The starting design was a nanobody of 126 residues, set against a segment of RluF, a dual-specificity RNA pseudouridine synthase from a gammaproteobacterium. All structures and outcomes here were predictions from a structural model, plausible but never verified by experiment.

The target: MKERIQKILANEGIVSRRQAENLIKEGRIKVNGKEVILGMSISRRDLIEIDGKVVEISEGTNPLRVLM

The starting binder: QVQLVESGGGPVEAGGSLRLSCAASGRTSNLAAMAWFRQAPGKEREFLSVLFWSSDRISIADSVKGRFTMSRDPAKITVYLQMNGLKPEDTAVYYCAAAMPVRGPSGPPLYTQWDWGQGTQVTVSS

The two are predicted to dock like this:
């Protein structure tokens, strides 16, 4: 399942959605080692880095989505 | 300082399997995560998998999901990458990486930048 990266970061309490958008615009977020663009969707299983620091996020717990 | 030693690389025929190991030593008491990456000639370093030590959570890149699995040895600070169904496109230097925690107790976990091992060569012949 894929979600917008700024939504994931905000829901995990790492940064606000607006802060996440700014970090993306400034090239400070990498997913699986690659810079991301605004609005990009990612899996919660992807590796997220902010300013080169590893960020741990949860896998999510929506059972109906797991069945898809 | 954390030292990382990869092993288990080498030549293998397409369709074959290899198991890579990475042993961490030195200052490991607060180890937060260990990961596998690879870099093929002329390409950027590619993320493969990460294990978060305290939560025991593993994430695997979609490109190798179903073929590669990551695990750890709880008696040693060691992680493994089991690689099955190998293809010539998997030919690369495989790197182990480790991260240490940097955030205080009130925030979500953030870790250091990666410390890298020297790498181990995997060569898959057709």
């Amino acid at each position: 399942m894929k979600e917008r990266i700024q939504k994931i970061l905000a829901n995990e309490g790492i940064v606000s959605r607006r802060q996440a958008e700014n970090l993306i615009k400034e090239g400070r977020i990498k997913v699986n080692g690659k810079e991301v663009i605004l609005g990009m969707s990612i899996s919660r299983r992807d590796l997220i880095e902010i300013d080169g620091k590893v960020v741990e996020i949860s896998e999510g717990t929506n059972p109906l989505r797991v069945l898809m | 300082q954390v030292q990382l030693v990869e092993s288990g690389g080498g030549p293998v025929e397409a369709g074959g399997s290899l198991r890579l190991s990475c042993a961490a030593s030195g200052r490991t008491s607060n180890l937060a995560a260990m990961a596998w990456f690879r870099q093929a000639p002329g390409k950027e370093r590619e993320f493969l998998s990460v294990l978060f030590w305290s939560s025991d959570r593993i994430s695997i890149a979609d490109s190798v999901k179903g073929r590669f699995t990551m695990s750890r040895d709880p008696a040693k600070i060691t992680v493994y990458l089991q690689m099955n169904g190998l293809k010539p496109e998997d030919t690369a230097v495989y790197y182990c990486a480790a991260a240490m925690p940097v955030r205080g107790p009130s925030g979500p976990p953030l870790y250091t930048q990666w410390d890298w091992g020297q790498g181990t060569q995997v060569t898959v012949s057709s």

The binder's CDR3 lay along a target strand, with Y111 pairing its backbone with target V54 and also hydrogen-bonding to target E56. Binder A99, F52 and W114 gathered around the same valine. From CDR2, S55, R57 and S59 made hydrogen bonds to the target's E56, I57 and R45, respectively, while framework F47 rested against target N32 and L47. Each variant was built on the best design so far, which we will call the parent.

## Variant 1

In terms of predicted binding, V50->L/S55->I/P108->T made the binder inferior to the parent. Previously, V50 had grazed target L47, S55 had hydrogen-bonded to target E56, and P108 had leaned on target I14. Isoleucine has no hydroxyl to continue serine's bond, but the variant could not be placed reliably, and no single change could be blamed.

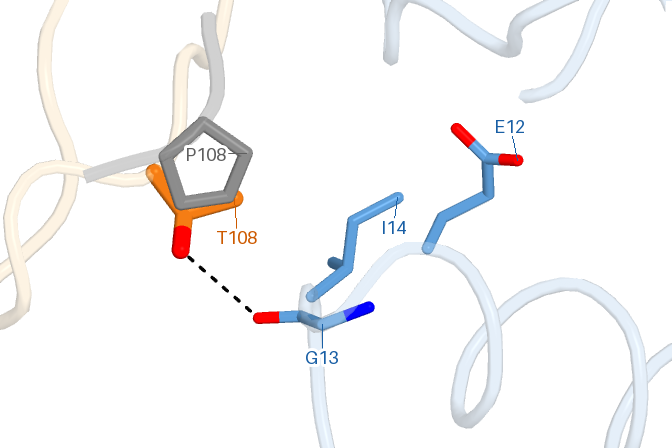
P108->T near target E12, G13 and I14, with the old side chain gray, the new one orange and target residues blue. In every panel, a dashed line is a polar contact in that particular model; only those that persist from model to model count as bonds in the text.

## Variant 2

For F52->M/R57->P/S59->D, predicted affinity fell sharply. These CDR2 positions had held target V54 and E56 through F52, target I57 and E59 through R57, and target R45 through S59. No dependable pose emerged, perhaps because so much of the loop's grip was altered at once. The starting design remained the parent.

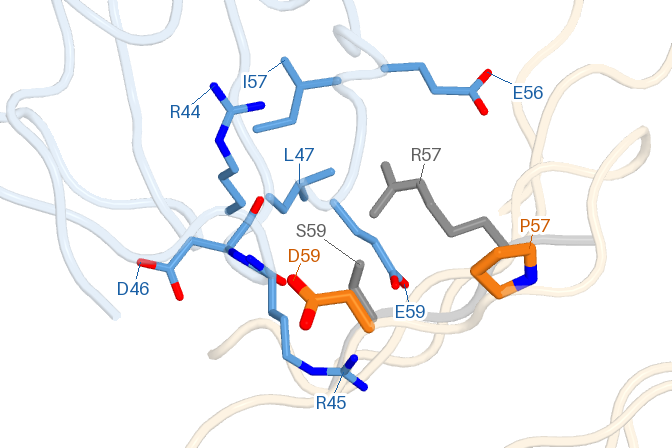
R57->P and S59->D, laid onto the parent's pose, near target R45, E56, I57 and E59.

## Variant 3

For P109->R, the model expected binding to rise. This CDR3 proline had simply rested against target E56. Arginine kept that contact and added a hydrogen bond between their backbones, plausibly because it has the amide hydrogen that proline lacks. Binder R57 also gained a bond to the backbone of target R44. This variant became the parent.

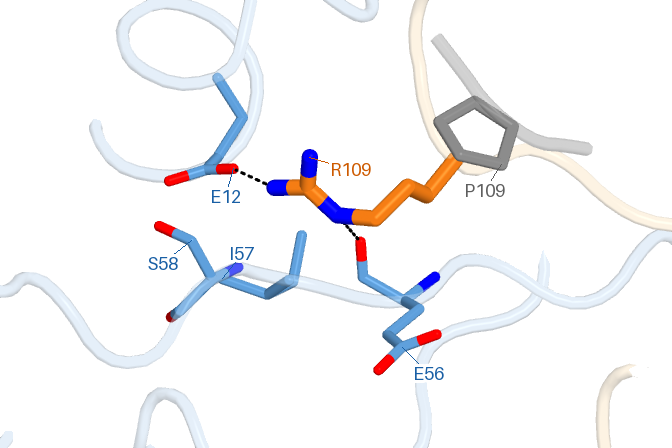
P109->R beside target E12, E56, I57 and S58.

## Variant 4

G107->N/R109->K/Y111->F, all in CDR3, made the binder superior in modelled binding. Where glycine had made no lasting contact, N107 bonded to the backbone of target G13 and touched I14 beside it. K109 added a salt bridge to E12 on the target's helix. F111 kept the strand pairing and packing, giving up tyrosine's hydrogen bond to target E56. The credit could not be divided, and all three changes were carried forward.

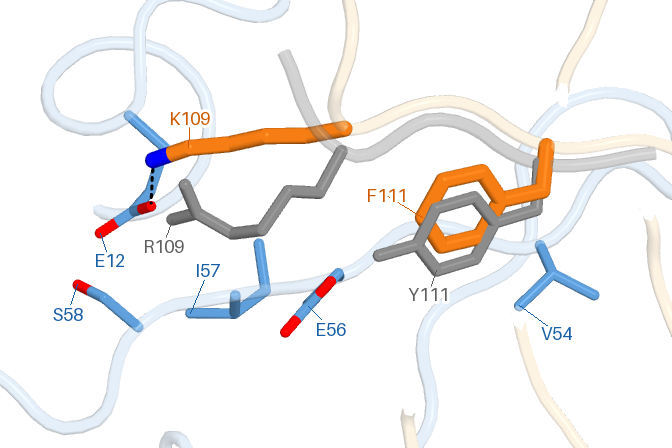
R109->K and Y111->F with target E12, V54 and E56.

## Variant 5

With F111->R, computed affinity dropped far below the parent's. The pose shifted: arginine lay against target D51 and G52, abandoning the pairing with target V54, and binder R57 lost target I57 and E59. A new salt bridge from framework E44 to target K34 did not compensate. A flexible, charged chain seemed a poor substitute for a flat ring against valine.

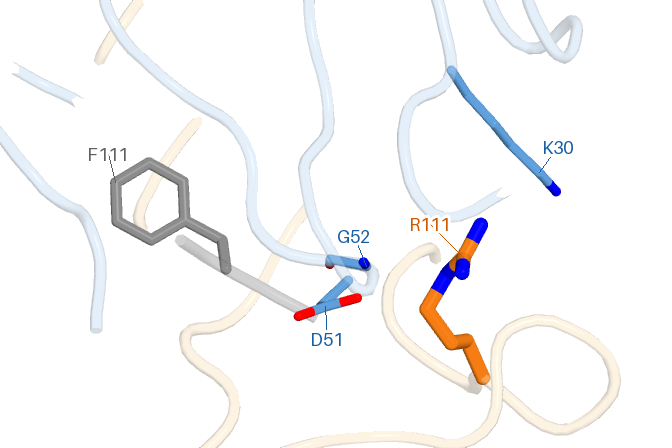
F111->R near target K30, D51 and G52, with the parent laid onto the new pose.

## Variant 6

For S59->D, binding was expected to hold about steady. In CDR2, aspartate exchanged serine's hydrogen bond to the backbone of target R45 for a salt bridge with that arginine. Meanwhile, binder R57 lost a salt bridge to target E59. Gains and losses may have cancelled, and the parent kept serine.

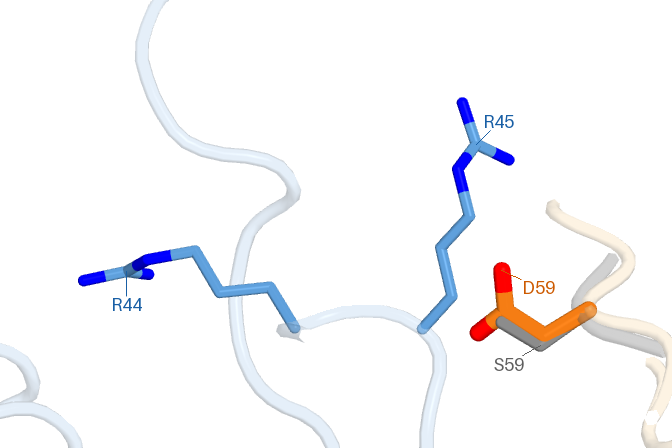
S59->D beside target R44 and R45.

## Variant 7

F52->L/L110->T left the binder far inferior in predicted binding. The CDR2 ring had spanned target V54, V55 and E56, while L110 in CDR3 had lain against target K53. Both changes removed nonpolar surface, a possible cause, although the pose was too uncertain to show what the new side chains did.

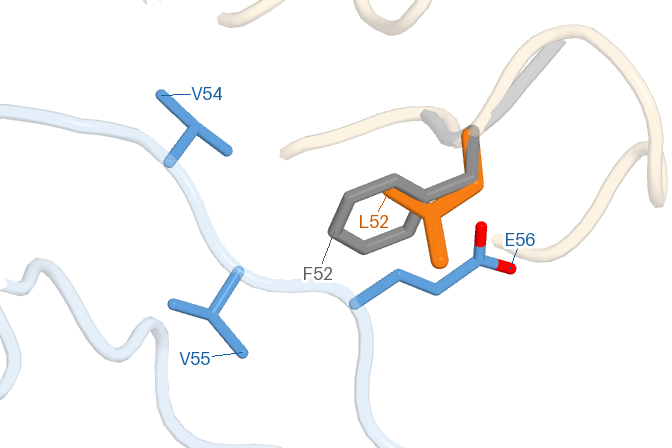
F52->L, laid onto the parent's pose, with target V54, V55 and E56.

## Variant 8

For D56->G/K109->G, modelled affinity fell. Binder position 56 had no stable partner before or after. G109 preserved the backbone bond with target E56 but could not bridge to target E12, and binder N107 lost its bond to target G13. The missing charge was a plausible cause, though two glycines might also have loosened the loops.

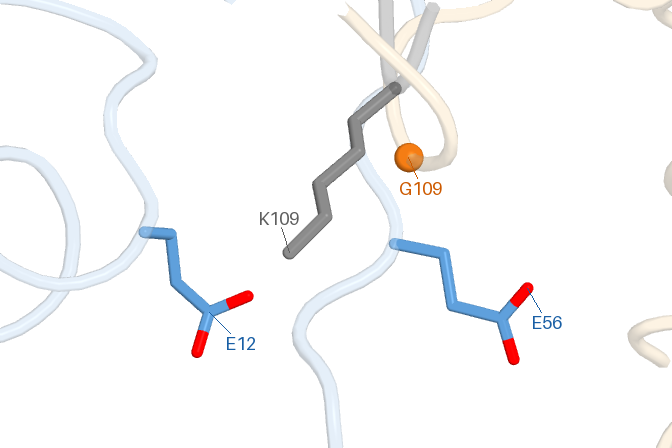
K109->G with target E12 and E56.

## Variant 9

For T112->L, the model expected binding to weaken. This CDR3 residue retained its backbone bond to target V54 and now also pressed against that valine and target E56. But the pose moved, and binder F52 and S55 both lost their hold on target E56. The extra local packing apparently came at the expense of CDR2, so threonine stayed.

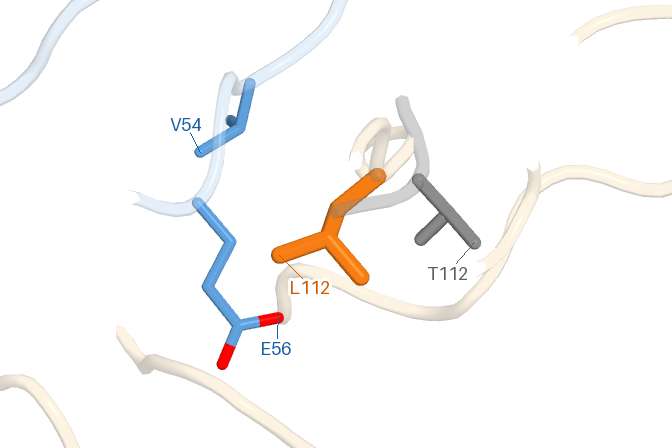
T112->L by target V54 and E56, with the parent laid onto the new pose.

## Variant 10

S55->H/K109->A was predicted to make a much poorer binder than the parent. Histidine only brushed target E56, where serine had made a hydrogen bond. Alanine lost both the salt bridge to target E12 and the backbone bond to target E56. Weakening two loops around the same glutamate may explain the size of the loss.

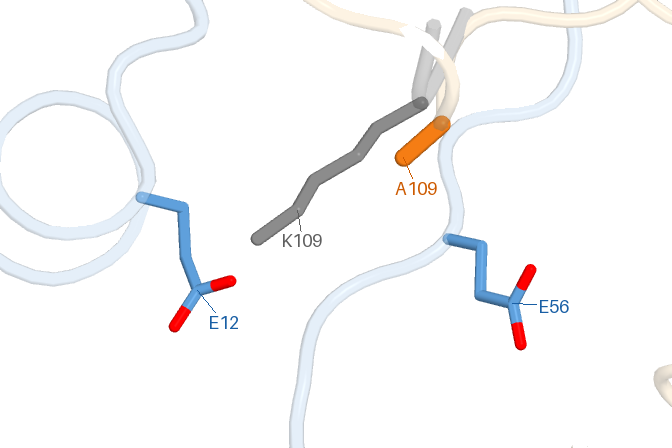
K109->A with target E12 and E56.

## Variant 11

With V102->I, predicted affinity rose. Valine at this CDR3 position had made no consistent contact, whereas isoleucine, one carbon larger, reached target K53. Lysine has a long hydrocarbon stem beneath its charge, which probably offered a surface for nonpolar packing. The change was carried forward.

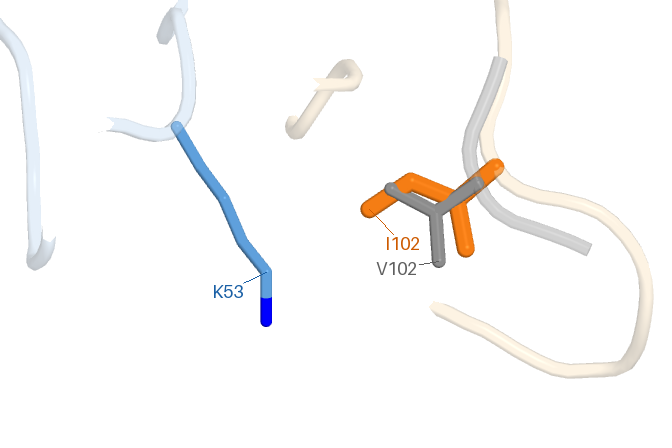
V102->I beside target K53.

## Variant 12

For A99->G, the model expected binding to fall steeply. Alanine, at the base of CDR3, had sat against target V54, and without its methyl group the binder found no reliable placement. Glycine may have left a gap, made the loop too mobile, or both.

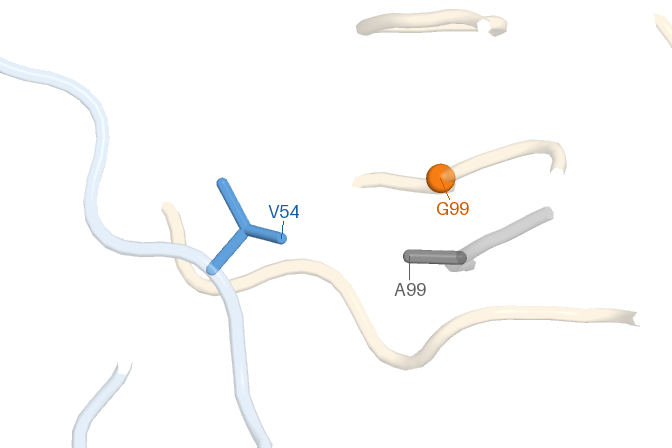
A99->G beside target V54.

## Variant 13

K109->Q made the binder inferior in computed binding. Glutamine kept the backbone pairing with target E56, but offered target E12 a neutral hydrogen bond in place of a salt bridge, and lost lysine's contact with target I14. Because this change came alone, it suggested that lysine's charge and long stem mattered beyond the backbone bond.

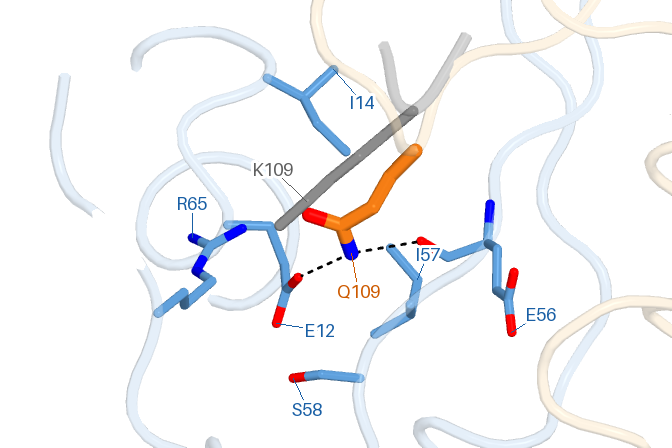
K109->Q among target E12, I14, E56 and I57.

## Variant 14

For S59->H, predicted affinity stayed roughly level. Like serine, histidine lay against target R45 and bonded to its backbone. Binder R57 gained a salt bridge to target E56, without evident benefit. Position 59 thus appeared tolerant of different polar side chains, and the parent was retained.

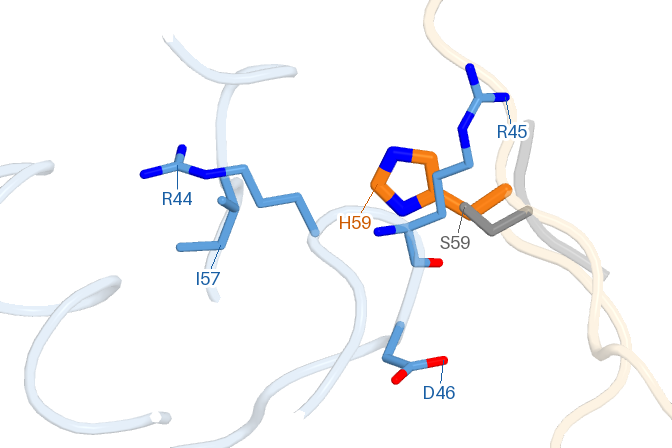
S59->H near target R44, R45, D46 and I57.

## Variant 15

For I102->Q/F111->R, binding was expected to drop sharply. Glutamine only skimmed target K53, and arginine held no steady contact where the ring had covered target V54 and E56. Hydrogen bonds from binder S55 and R57 disappeared too. F111->R had been very costly alone, so it could well have accounted for much of this.

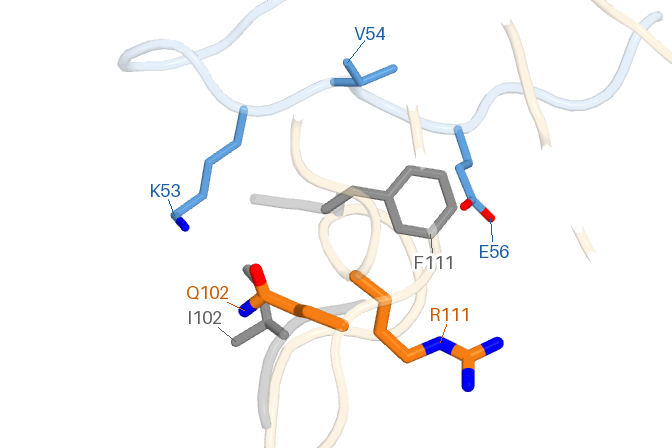
I102->Q and F111->R with target K53, V54 and E56.

## Variant 16

F52->Y/L110->I made the binder superior to the parent in predicted binding. Isoleucine kept leucine's contact with target K53 and added target I14, a natural nonpolar partner. Tyrosine stayed against target E56 but gave up target V54 and V55, and binder Q113 lost a bond to target D51. The contacts therefore explained the gain only partly. Both changes entered the parent.

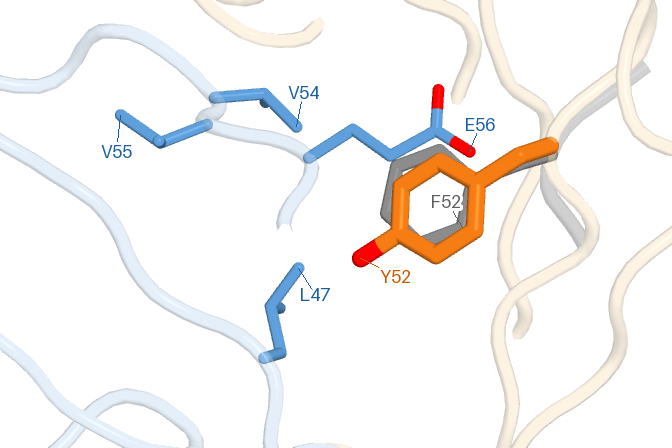
F52->Y near target L47, V54, V55 and E56.

## Variant 17

With I110->W/F111->W, modelled affinity fell far below the parent's. These neighbours had fitted against the target's I14, K53, V54 and E56. Two adjacent tryptophans were perhaps too bulky to let the backbones pair, but there was no trustworthy pose in which to check.

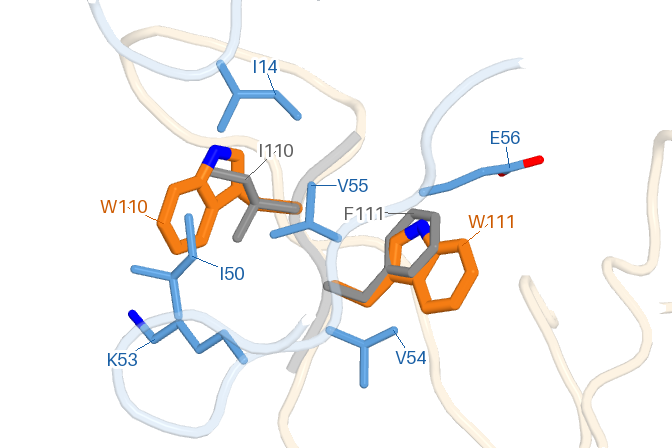
I110->W and F111->W among target I14, K53, V54 and E56.

## Variant 18

For R57->N/N107->L, the model expected a large loss of binding. Arginine had bonded to the backbone of target I57 and formed a salt bridge with target E59; the shorter, neutral asparagine merely grazed target E56. Leucine, lacking a side-chain amide, lost the bond to target G13. Either loss of polar contact could have contributed.

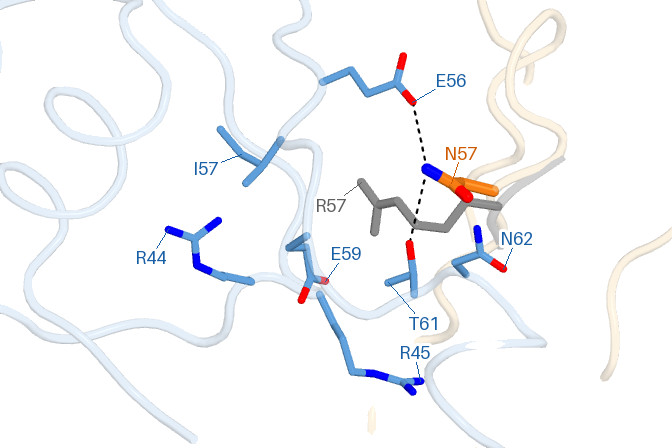
R57->N near target R45, E56, I57 and E59.

## Variant 19

S59->D/F111->N left the binder far inferior in predicted binding. Aspartate again formed a salt bridge with target R45, while N111 lost the ring's packing and the backbone pairing with target V54. Since S59->D alone had made little difference in an earlier parent, losing the ring was the likelier cause.

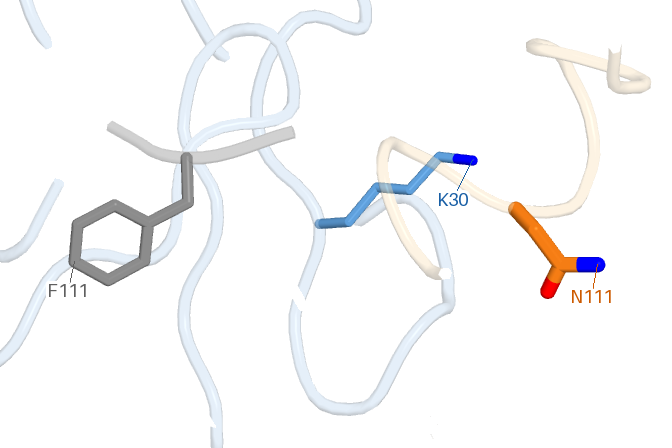
F111->N near target K30, with the parent laid onto the new pose.

## What the predictions favored

The best design was variant 16, predicted to bind far better than the start, with a confidently modelled interface. It carried F52->Y/V102->I/G107->N/P109->K/L110->I/Y111->F.

Its sequence: QVQLVESGGGPVEAGGSLRLSCAASGRTSNLAAMAWFRQAPGKEREFLSVLYWSSDRISIADSVKGRFTMSRDPAKITVYLQMNGLKPEDTAVYYCAAAMPIRGPSNPKIFTQWDWGQGTQVTVSS

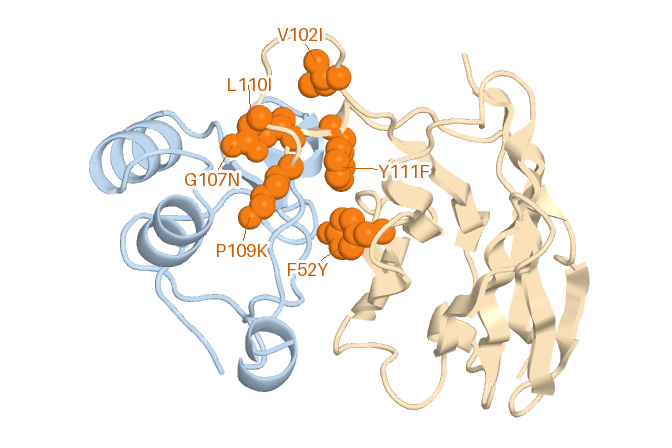
The whole final complex, with the target pale blue, the binder pale orange and side chains that differ from the start as orange spheres.

The predictions favored a CDR3 whose backbone paired with target V54 and E56 through binder positions 109, 111 and 112. Around that pairing they preferred closely fitted nonpolar groups: phenylalanine at 111 and alanine at 99 against target V54, and isoleucines at 102 and 110 against target K53. Binder F47 and W114, never varied, covered target L47.

Among polar contacts, they favored lysine at 109 facing target E12. The best design also had asparagine at 107 for target G13, arginine at 57 for target I57 and E59, and serine at 55 with an aromatic ring at 52 for target E56, though those four positions were only changed in combinations. Position 59 accepted serine, aspartate or histidine.

What the predictions argued against was arginine or asparagine at 111, glycine at 99, a neutral residue at 109, and added bulk along the paired strand, whether leucine at 112 or tryptophans at both 110 and 111.